Researcher: The target is the ATP-dependent Clp protease adapter protein ClpS from Aliivibrio fischeri: MSKLYEWISPDSDVLEQEKTELRPPSMYKVVLNNDDYTPMEFVVEVLDKFFSMDLEKATQLMLTVHYEGKAVCGTFTAEVAETKVAQVNTYSRDNEHPLLCTMEQA

The starting nanobody, numbered sequentially along its chain, is: QLQLVESGGGLVQAGGSMRLSCAASGTIEYYYVGWHRQAPGKQRELVAKINFVDIEYDDSVKGRFTISRDNTKNTVYLQMNSLKVEDTAVYYCAAEALWGGGLEYWGQGTQVTVSS

A model of the two together, with the target as the first chain:
Amino acid sequence: MSKLYEWISPDSDVLEQEKTELRPPSMYKVVLNNDDYTPMEFVVEVLDKFFSMDLEKATQLMLTVHYEGKAVCGTFTAEVAETKVAQVNTYSRDNEHPLLCTMEQA
Amino acid sequence: QLQLVESGGGLVQAGGSMRLSCAASGTIEYYYVGWHRQAPGKQRELVAKINFVDIEYDDSVKGRFTISRDNTKNTVYLQMNSLKVEDTAVYYCAAEALWGGGLEYWGQGTQVTVSS
């Protein structure tokens, strides 16, 4: 067998350990939080626009928020979750609503 | 502000049927909308409620009453079959917002009287 296989296997362990120690990306929950002021129609618009939820899914999420105070809109890598949070919060403030989107490690 | 107007109440014989309507001044798609009733000397109680994904009935009316909605008319219906004297009450339409601190809107009520 060629030395290439042995060289790749042992030396790749060092590189594979480095790649393995970087670990698969942590996943984050993107969370929408209840408030007393944001109109429901705006909440449904946000869920459709940024999370592709139809009316049935949006209603189920709002029911969860109604009873629990918050609900998970989706689970993403850190970079995507940060983007979703920023998009929702910026859109909400641009429309003068206090709707708050947050993220937490899954 | 959402306004609710009930109609369809009246006098009916026991065993009969009646349909109540609740017309809303705006979209009801994102609300629990339902019916409560208050018999003389009793507390108001939930009869049935509906949202886009779920329907809930009080046990005393299951199999006899059916709640439904027409979102194009912003209207919720209560079909009441096999009516009993015990169903005699003022029926109120109510809407509960699914966002915020549980904002509630109530209609004026419609009388349903079931005679034996």
């Amino acid at each position: 067998m060629s030395k290439l296989y042995e060289w790749i296997s042992p030396d790749s362990d060092v590189l594979e350990q480095e790649k393995t120690e970087l670990r698969p990306p942590s996943m984050y929950k993107v969370v929408l939080n209840n408030d007393d002021y944001t109109p429901m129609e705006f909440v449904v618009e946000v869920l459709d626009k940024f999370f592709s939820m139809d009316l049935e899914k949006a209603t189920q999420l709002m029911l969860t928020v109604h009873y629990e105070g918050k609900a998970v809109c989706g689970t993403f890598t850190a970079e995507v979750a940060e983007t979703k949070v920023a998009q929702v919060n910026t859109y909400s403030r641009d429309n003068e609503h206090p709707l708050l989107c947050t993220m937490e490690q899954a | 502000q959402l306004q609710l107007v009930e109609s369809g109440g009246g006098l009916v014989q026991a065993g009969g049927s009646m349909r109540l309507s609740c017309a809303a001044s705006g979209t009801i798609e994102y609300y629990y909308v339902g019916w409560h009733r208050q018999a003389p000397g009793k507390q108001r109680e939930l009869v049935a409620k509906i949202n886009f994904v779920d329907i809930e009935y009080d046990d005393s009316v299951k199999g006899r009453f059916t709640i439904s909605r027409d979102n194009t008319k912003n209207t919720v219906y209560l079909q009441m079959n096999s009516l009993k004297v015990e169903d005699t009450a003022v029926y109120y339409c109510a809407a509960e917002a699914l966002w915020g601190g549980g904002l509630e809107y109530w209609g004026q009520g419609t009388q349903v009287t079931v005679s034996s």

Modeller: All structures and outcomes here come from computed predictions, not measurements.

Researcher: Does Trp99→Phe + Gly100→Ser leave the binder's affinity intact?

Modeller: No, predicted affinity drops. In the starting CDR3, Trp99 fills a target pocket that includes Met40, Val43, Met62 and Val65, while Gly100's backbone hydrogen-bonds to target Asn34 and Asp35. The mutant cannot be placed reliably, so neither substitution can be singled out. The start remains the running best.

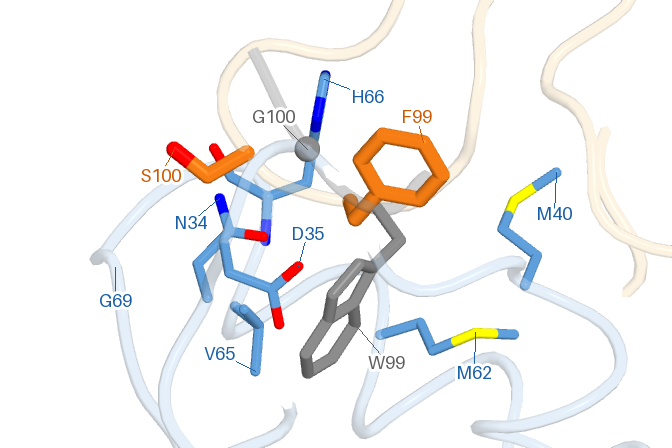
Trp99→Phe + Gly100→Ser on the earlier pose near target Asn34, Asp35 and Met62, with old side chains gray, new ones orange and target residues blue. Here and below, any dashes link polar atoms that lie close in one sampled model; only those that persist from model to model count as bonds in the text.

Researcher: Is binding better after Tyr32→Leu + Asn51→Leu, or not?

Modeller: Better, the prediction says, and this becomes the running best. In CDR2, Asn51 only grazes target Thr59 and Leu63, whereas leucine packs against both. Binder position 32 gives up its contact with Leu63. A nonpolar side chain at 51 plausibly suits this helical surface, although the substitutions share the credit.

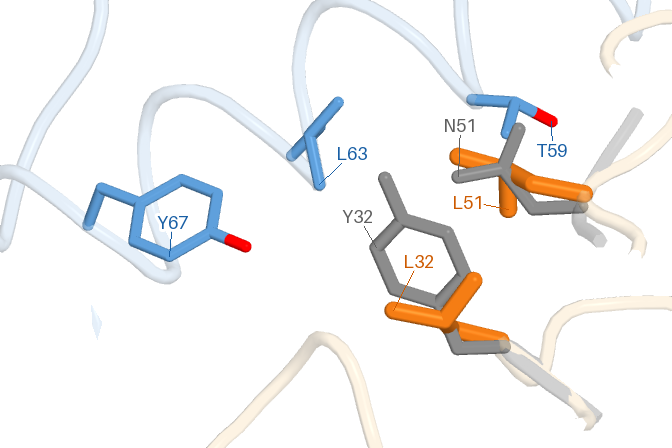
Tyr32→Leu + Asn51→Leu beside target Thr59, Leu63 and Tyr67.

Researcher: Is Glu29→Asp + Gly100→Tyr likely to harm binding?

Modeller: Yes, it is predicted to be very harmful. Binder Glu29 rests on target Leu55, and Gly100 lies against the target loop at Asn34 and Asp35. No dependable pose emerges for the mutant. A ring may simply not fit where glycine brings the backbones so close.

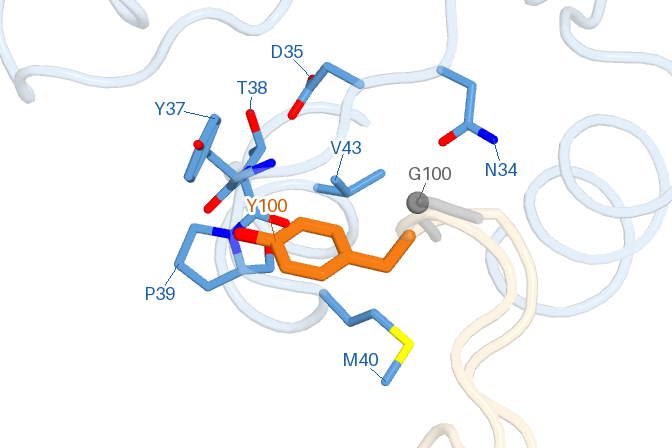
Gly100→Tyr overlaid on the earlier pose near target Asn34, Asp35 and Thr38.

Researcher: How does Phe52→Ile + Asp54→Val + Ala97→Arg affect recognition of the target?

Modeller: Predicted recognition improves, making this the running best. Binder Asp54 has no stable contact, but valine reaches target Thr59 and Gln60 and removes a negative charge from the vicinity of target Glu56. Ile52 keeps target Leu55 and Thr59, while Arg97 makes only glancing contact. Binder Trp99 also gains hydrogen bonds to target Met62 and His66, so the benefit may be spread out.

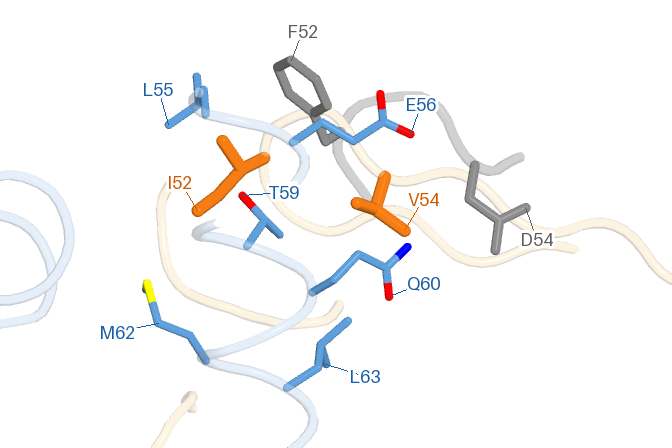
Phe52→Ile + Asp54→Val beside target Leu55, Glu56, Thr59 and Gln60.

Researcher: How should Val54→Gln + Arg97→Tyr rank against the running best?

Modeller: Far below it in predicted binding. Polar glutamine replaces the valine lying on target Thr59 and Gln60, and a rigid ring replaces an arginine that just brushes target Asp36 and His66. Without a trustworthy pose, the cause stays open.

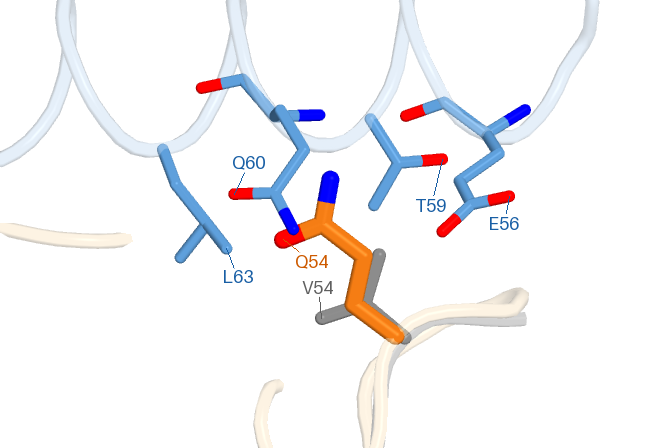
Val54→Gln overlaid on the earlier pose near target Thr59 and Gln60.

Researcher: Gain, loss or no change from Val54→Gly + Gly100→Arg?

Modeller: A large predicted loss, with no convincing placement on the target. Glycine at 54 removes the side chain that meets target Thr59 and Gln60. Arginine at 100 adds bulk next to the binder's pocket residue, where space may be limited.

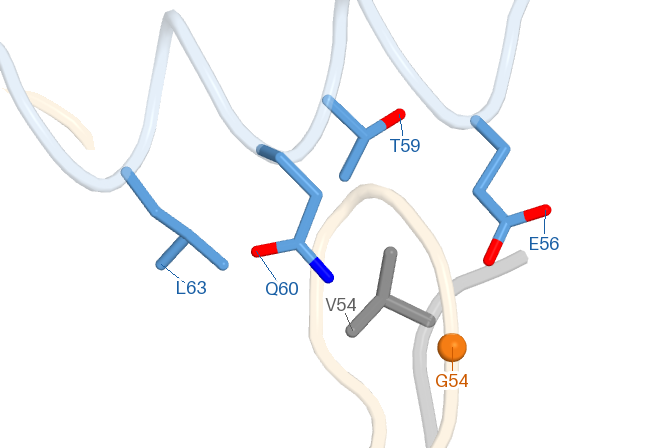
Val54→Gly overlaid on the earlier pose near target Thr59 and Gln60.

Researcher: Does affinity survive Tyr30→Met + Val54→Thr + Trp99→Tyr intact?

Modeller: No, computed affinity falls, and the binder moves to another surface. Residue 99 leaves the pocket for a patch including target Phe50 and Tyr91. Thr54 hydrogen-bonds to target Glu82, and residue 30 trades target Met40 and Glu41 for Asn89. This says little about how each substitution would fit the original site.

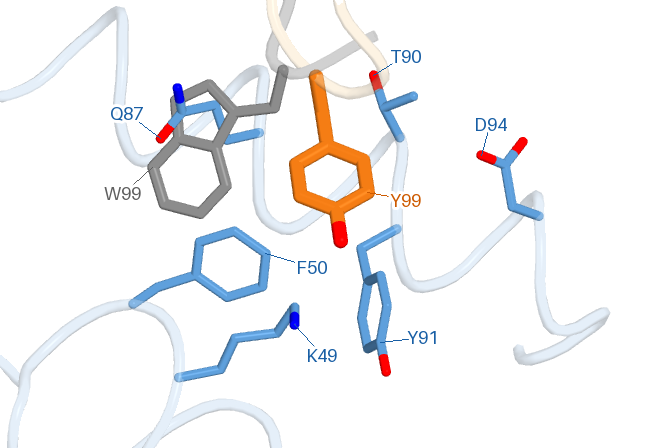
Trp99→Tyr near target Lys49, Phe50 and Tyr91, with the old binder overlaid on the new pose.

Researcher: Is binding any better with Glu96→Gly + Leu98→Lys?

Modeller: No, it is predicted to be worse. Glycine loses Glu96's hydrogen bond to target His66. Leu98 covers target Met40, Met62, Leu63 and His66, whereas lysine lies against target Tyr37 in a shifted pose. That largely nonpolar patch is probably a poor home for a charge.

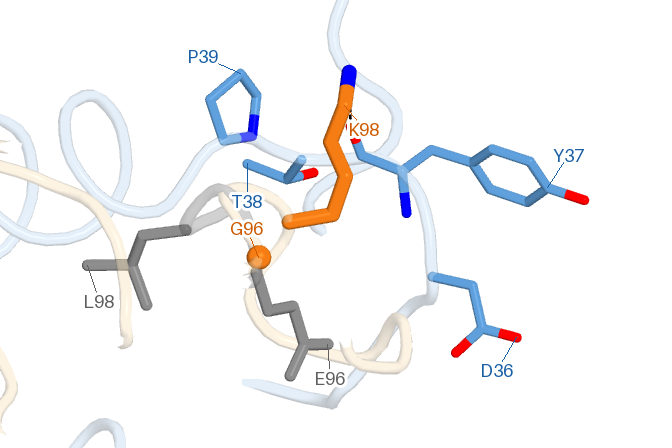
Glu96→Gly + Leu98→Lys near target Asp36 and Tyr37, with the old binder overlaid on the new pose.

Researcher: Would Ile52→Leu + Val54→Glu + Arg97→Ser be harmful?

Modeller: Yes, the predicted harm is large. Leu52 keeps isoleucine's contacts, and residue 97 stays marginal. Glu54, however, puts a negative charge close to target Glu56, which suggests repulsion. Binder Trp99 also loses its hydrogen bonds to target Met62 and His66.

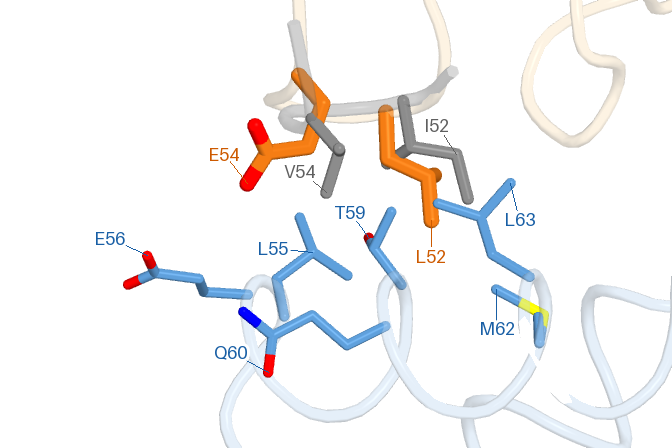
Ile52→Leu + Val54→Glu beside target Leu55, Glu56 and Thr59.

Researcher: Help me understand what Val54→His + Leu98→Gln + Trp99→Tyr does to recognition.

Modeller: Modelled recognition suffers. Tyr99 occupies the pocket and hydrogen-bonds to the target backbone at Asn33 and Thr38, and His54 bonds to target Gln60. But Gln98 leaves leucine's nonpolar patch for target Asp36 and Tyr37, and binder residues 30, 52 and 53 lose packing. The new hydrogen bonds apparently do not compensate.

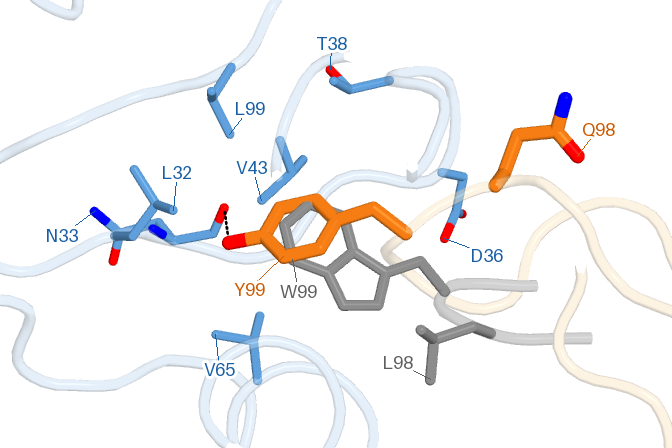
Leu98→Gln + Trp99→Tyr among target Asn33, Asp36, Thr38 and Val43.

Researcher: Where does Leu98→Phe + Gly100→Ala rank against the running best?

Modeller: Far below, by prediction, and its placement is uncertain. Phenylalanine keeps position 98 nonpolar but may be too bulky for the patch around target Met62 and Leu63. Gly100 only skims target His66 in the running best, yet glycine may allow a loop shape that alanine disfavors.

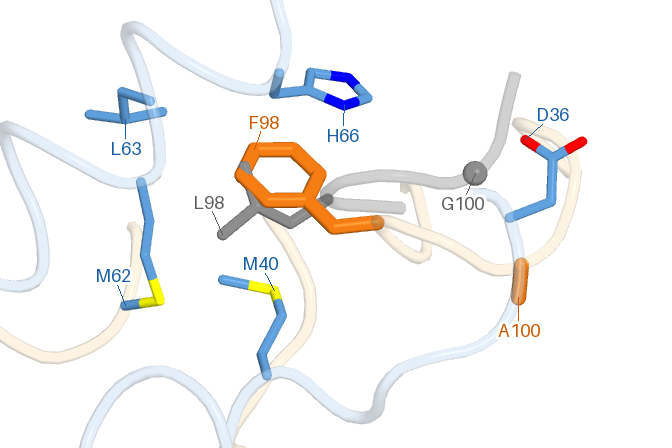
Leu98→Phe + Gly100→Ala near target Met40, Met62, Leu63 and His66.

Researcher: Is Ile52→Leu + Trp99→Tyr a gain, a loss or no change?

Modeller: A predicted gain, and it becomes the running best. Tyrosine gives up tryptophan's hydrogen bonds but stays in the pocket, adding contacts with target Asp35 and Thr38. Residue 52 trades target Leu55 for Met40, which binder Leu51 now also reaches, and Gly101's backbone bonds to target Asp36. Each substitution has appeared in a poorer mutant, so the accompanying changes evidently matter.

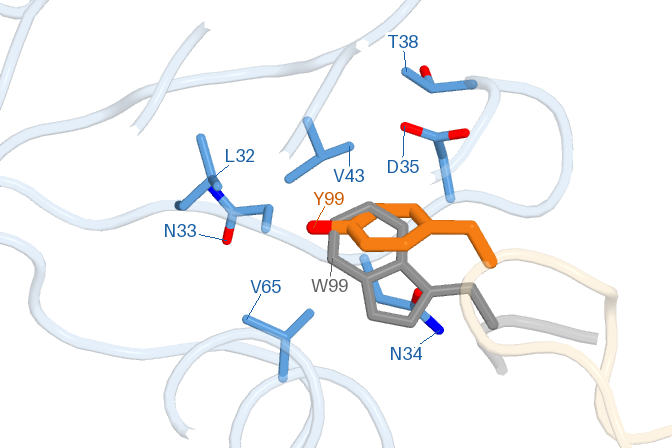
Trp99→Tyr among target Asn34, Asp35, Thr38, Val43 and Val65.

Researcher: Does Leu51→Asn + Tyr99→Trp leave affinity intact?

Modeller: No, expected affinity drops sharply, and no reliable pose remains. Polar asparagine replaces a leucine that spans target Met40, Thr59 and Leu63, while the pocket ring grows. Both residues occur in the starting design, so their cost here probably depends on the surrounding substitutions.

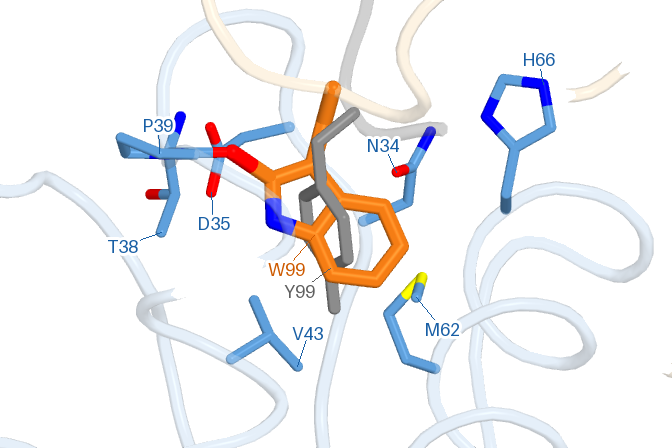
Tyr99→Trp near target Asp35, Thr38, Val43 and Met62.

Researcher: Is binding better after Tyr30→Trp + Glu96→Ser + Tyr99→His, or not?

Modeller: It is predicted to be much worse. His99 touches target Thr38 and Pro39 instead of the pocket's nonpolar interior, and Ser96 loses the bond to target His66. Trp30 adds target Val44 and Arg97 forms a salt bridge with target Glu41, but these seem poor substitutes for a filled pocket.

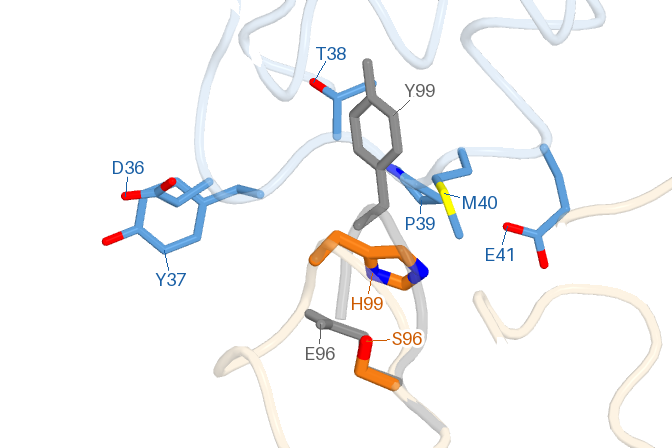
Glu96→Ser + Tyr99→His near target Thr38 and Pro39, with the old binder overlaid on the new pose.

Researcher: Is Leu32→Ile + Val54→Ala likely to hurt binding?

Modeller: Yes, severely, according to the prediction. In the running best, binder Leu32 now touches target Leu63, and Val54 meets target Thr59 and Gln60. Altered branching and shorter reach could loosen that packing, but with no credible pose, the contacts cannot explain so large an effect.

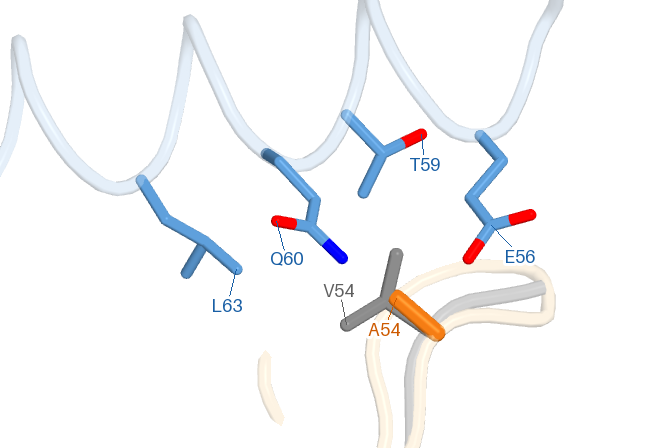
Val54→Ala overlaid on the earlier pose near target Thr59, Gln60 and Leu63.

Researcher: What is the effect of Leu98→Pro + Tyr99→Phe on recognition?

Modeller: Predicted recognition looks essentially the same, so the running best stays. Proline covers the same target residues as leucine. Phenylalanine keeps most of tyrosine's pocket contacts, and its backbone bonds to target His66. The tyrosine hydroxyl seems dispensable, at least alongside Pro98.

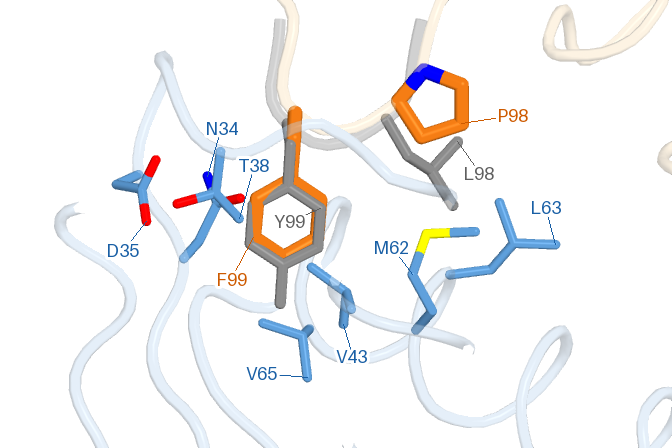
Leu98→Pro + Tyr99→Phe among target Val43, Met62, Leu63 and Val65.

Researcher: How does Tyr30→Phe + Tyr99→Trp rank against the running best?

Modeller: Below it in computed binding. Phe30 keeps target Met40 and Glu41. Tryptophan regains its hydrogen bonds to target Met62 and His66 but loses Asp35 and Thr38, while binder Leu51 and Leu52 come off target Met40. The larger ring may seat this binder less well, though the lost hydroxyl at 30 could contribute.

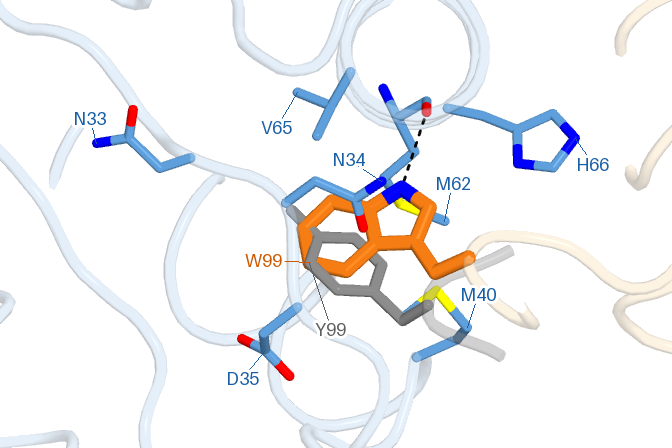
Tyr99→Trp beside target Met40, Met62 and His66.

Researcher: Gain, loss or no change from Val53→Ala + Tyr99→Trp?

Modeller: A large computed loss. Ala53 still touches target Leu55 and Glu56, and tryptophan stays in the pocket. However, binder Leu52 loses target Met40, Leu98 loses target Met62, and Gly101 loses its bond to target Asp36. Tryptophan is again a suspect, but is not separated from its partner substitution.

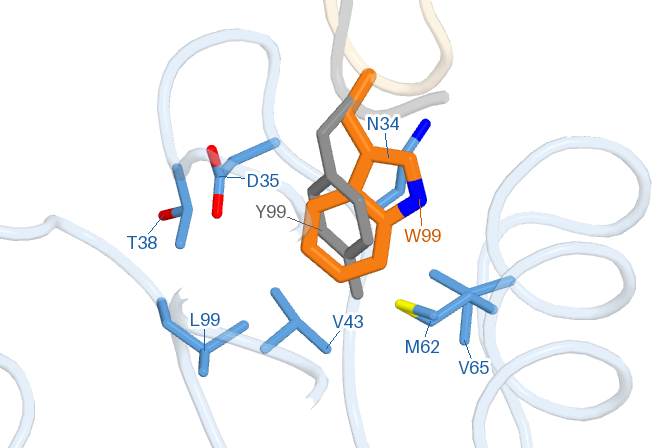
Tyr99→Trp among target Asp35, Thr38, Val43 and Val65.

Researcher: Does affinity hold after Leu98→Glu + Tyr99→Asn?

Modeller: No, predicted affinity falls steeply, and the mutant finds no settled position. A charge replaces the leucine on target Met40, Met62 and Leu63, and a small amide replaces the pocket ring. Together they probably remove much of CDR3's nonpolar packing.

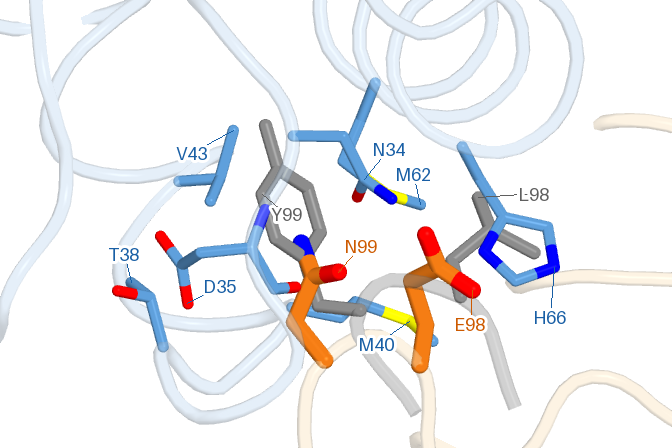
Leu98→Glu + Tyr99→Asn near target Met40, Val43 and Met62.

Researcher: Which design ranks highest overall?

Modeller: The mutant from Ile52→Leu + Trp99→Tyr. Relative to the start, it carries Tyr32→Leu + Asn51→Leu + Phe52→Leu + Asp54→Val + Ala97→Arg + Trp99→Tyr. Its predicted binding is far better than the start's, with moderate confidence in the interface. Its sequence is: QLQLVESGGGLVQAGGSMRLSCAASGTIEYYLVGWHRQAPGKQRELVAKILLVVIEYDDSVKGRFTISRDNTKNTVYLQMNSLKVEDTAVYYCAAERLYGGGLEYWGQGTQVTVSS

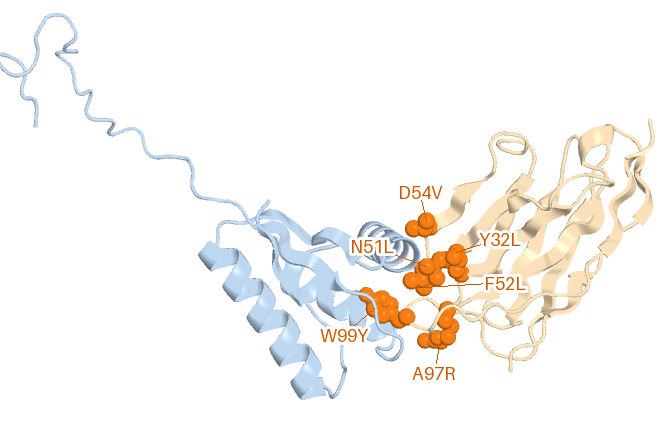
The final complex, with the target pale blue, the binder pale orange and side chains that differ from the start as orange spheres.

Researcher: What does this target want from a binder?

Modeller: The predictions favor an aromatic ring at binder position 99, in the pocket around target Val43, Met62 and Val65. Tyrosine serves well, as does phenylalanine alongside Pro98. Position 98 suits leucine or, in that pairing, proline against target Met40, Met62, Leu63 and His66. Around this core, binder Glu96 hydrogen-bonds to target His66, and Gly101's backbone to target Asp36.

Along the target's helices, they favor aliphatic side chains. Binder Leu51 and Leu52 cover target Met40 and Thr59, while Val53 and Val54 extend over target Leu55, Glu56, Thr59 and Gln60. From CDR1, Leu32 meets target Leu63, and Tyr30 meets target Met40 and Glu41.

They disfavor replacing binder Gly100, putting polar or charged residues at 98, putting histidine or asparagine at 99, and returning to Trp99 in the final design. At 54, avoid shrinking the valine or making it polar, especially acidic near target Glu56. Every mutant combines substitutions, so these preferences for individual positions remain inferences.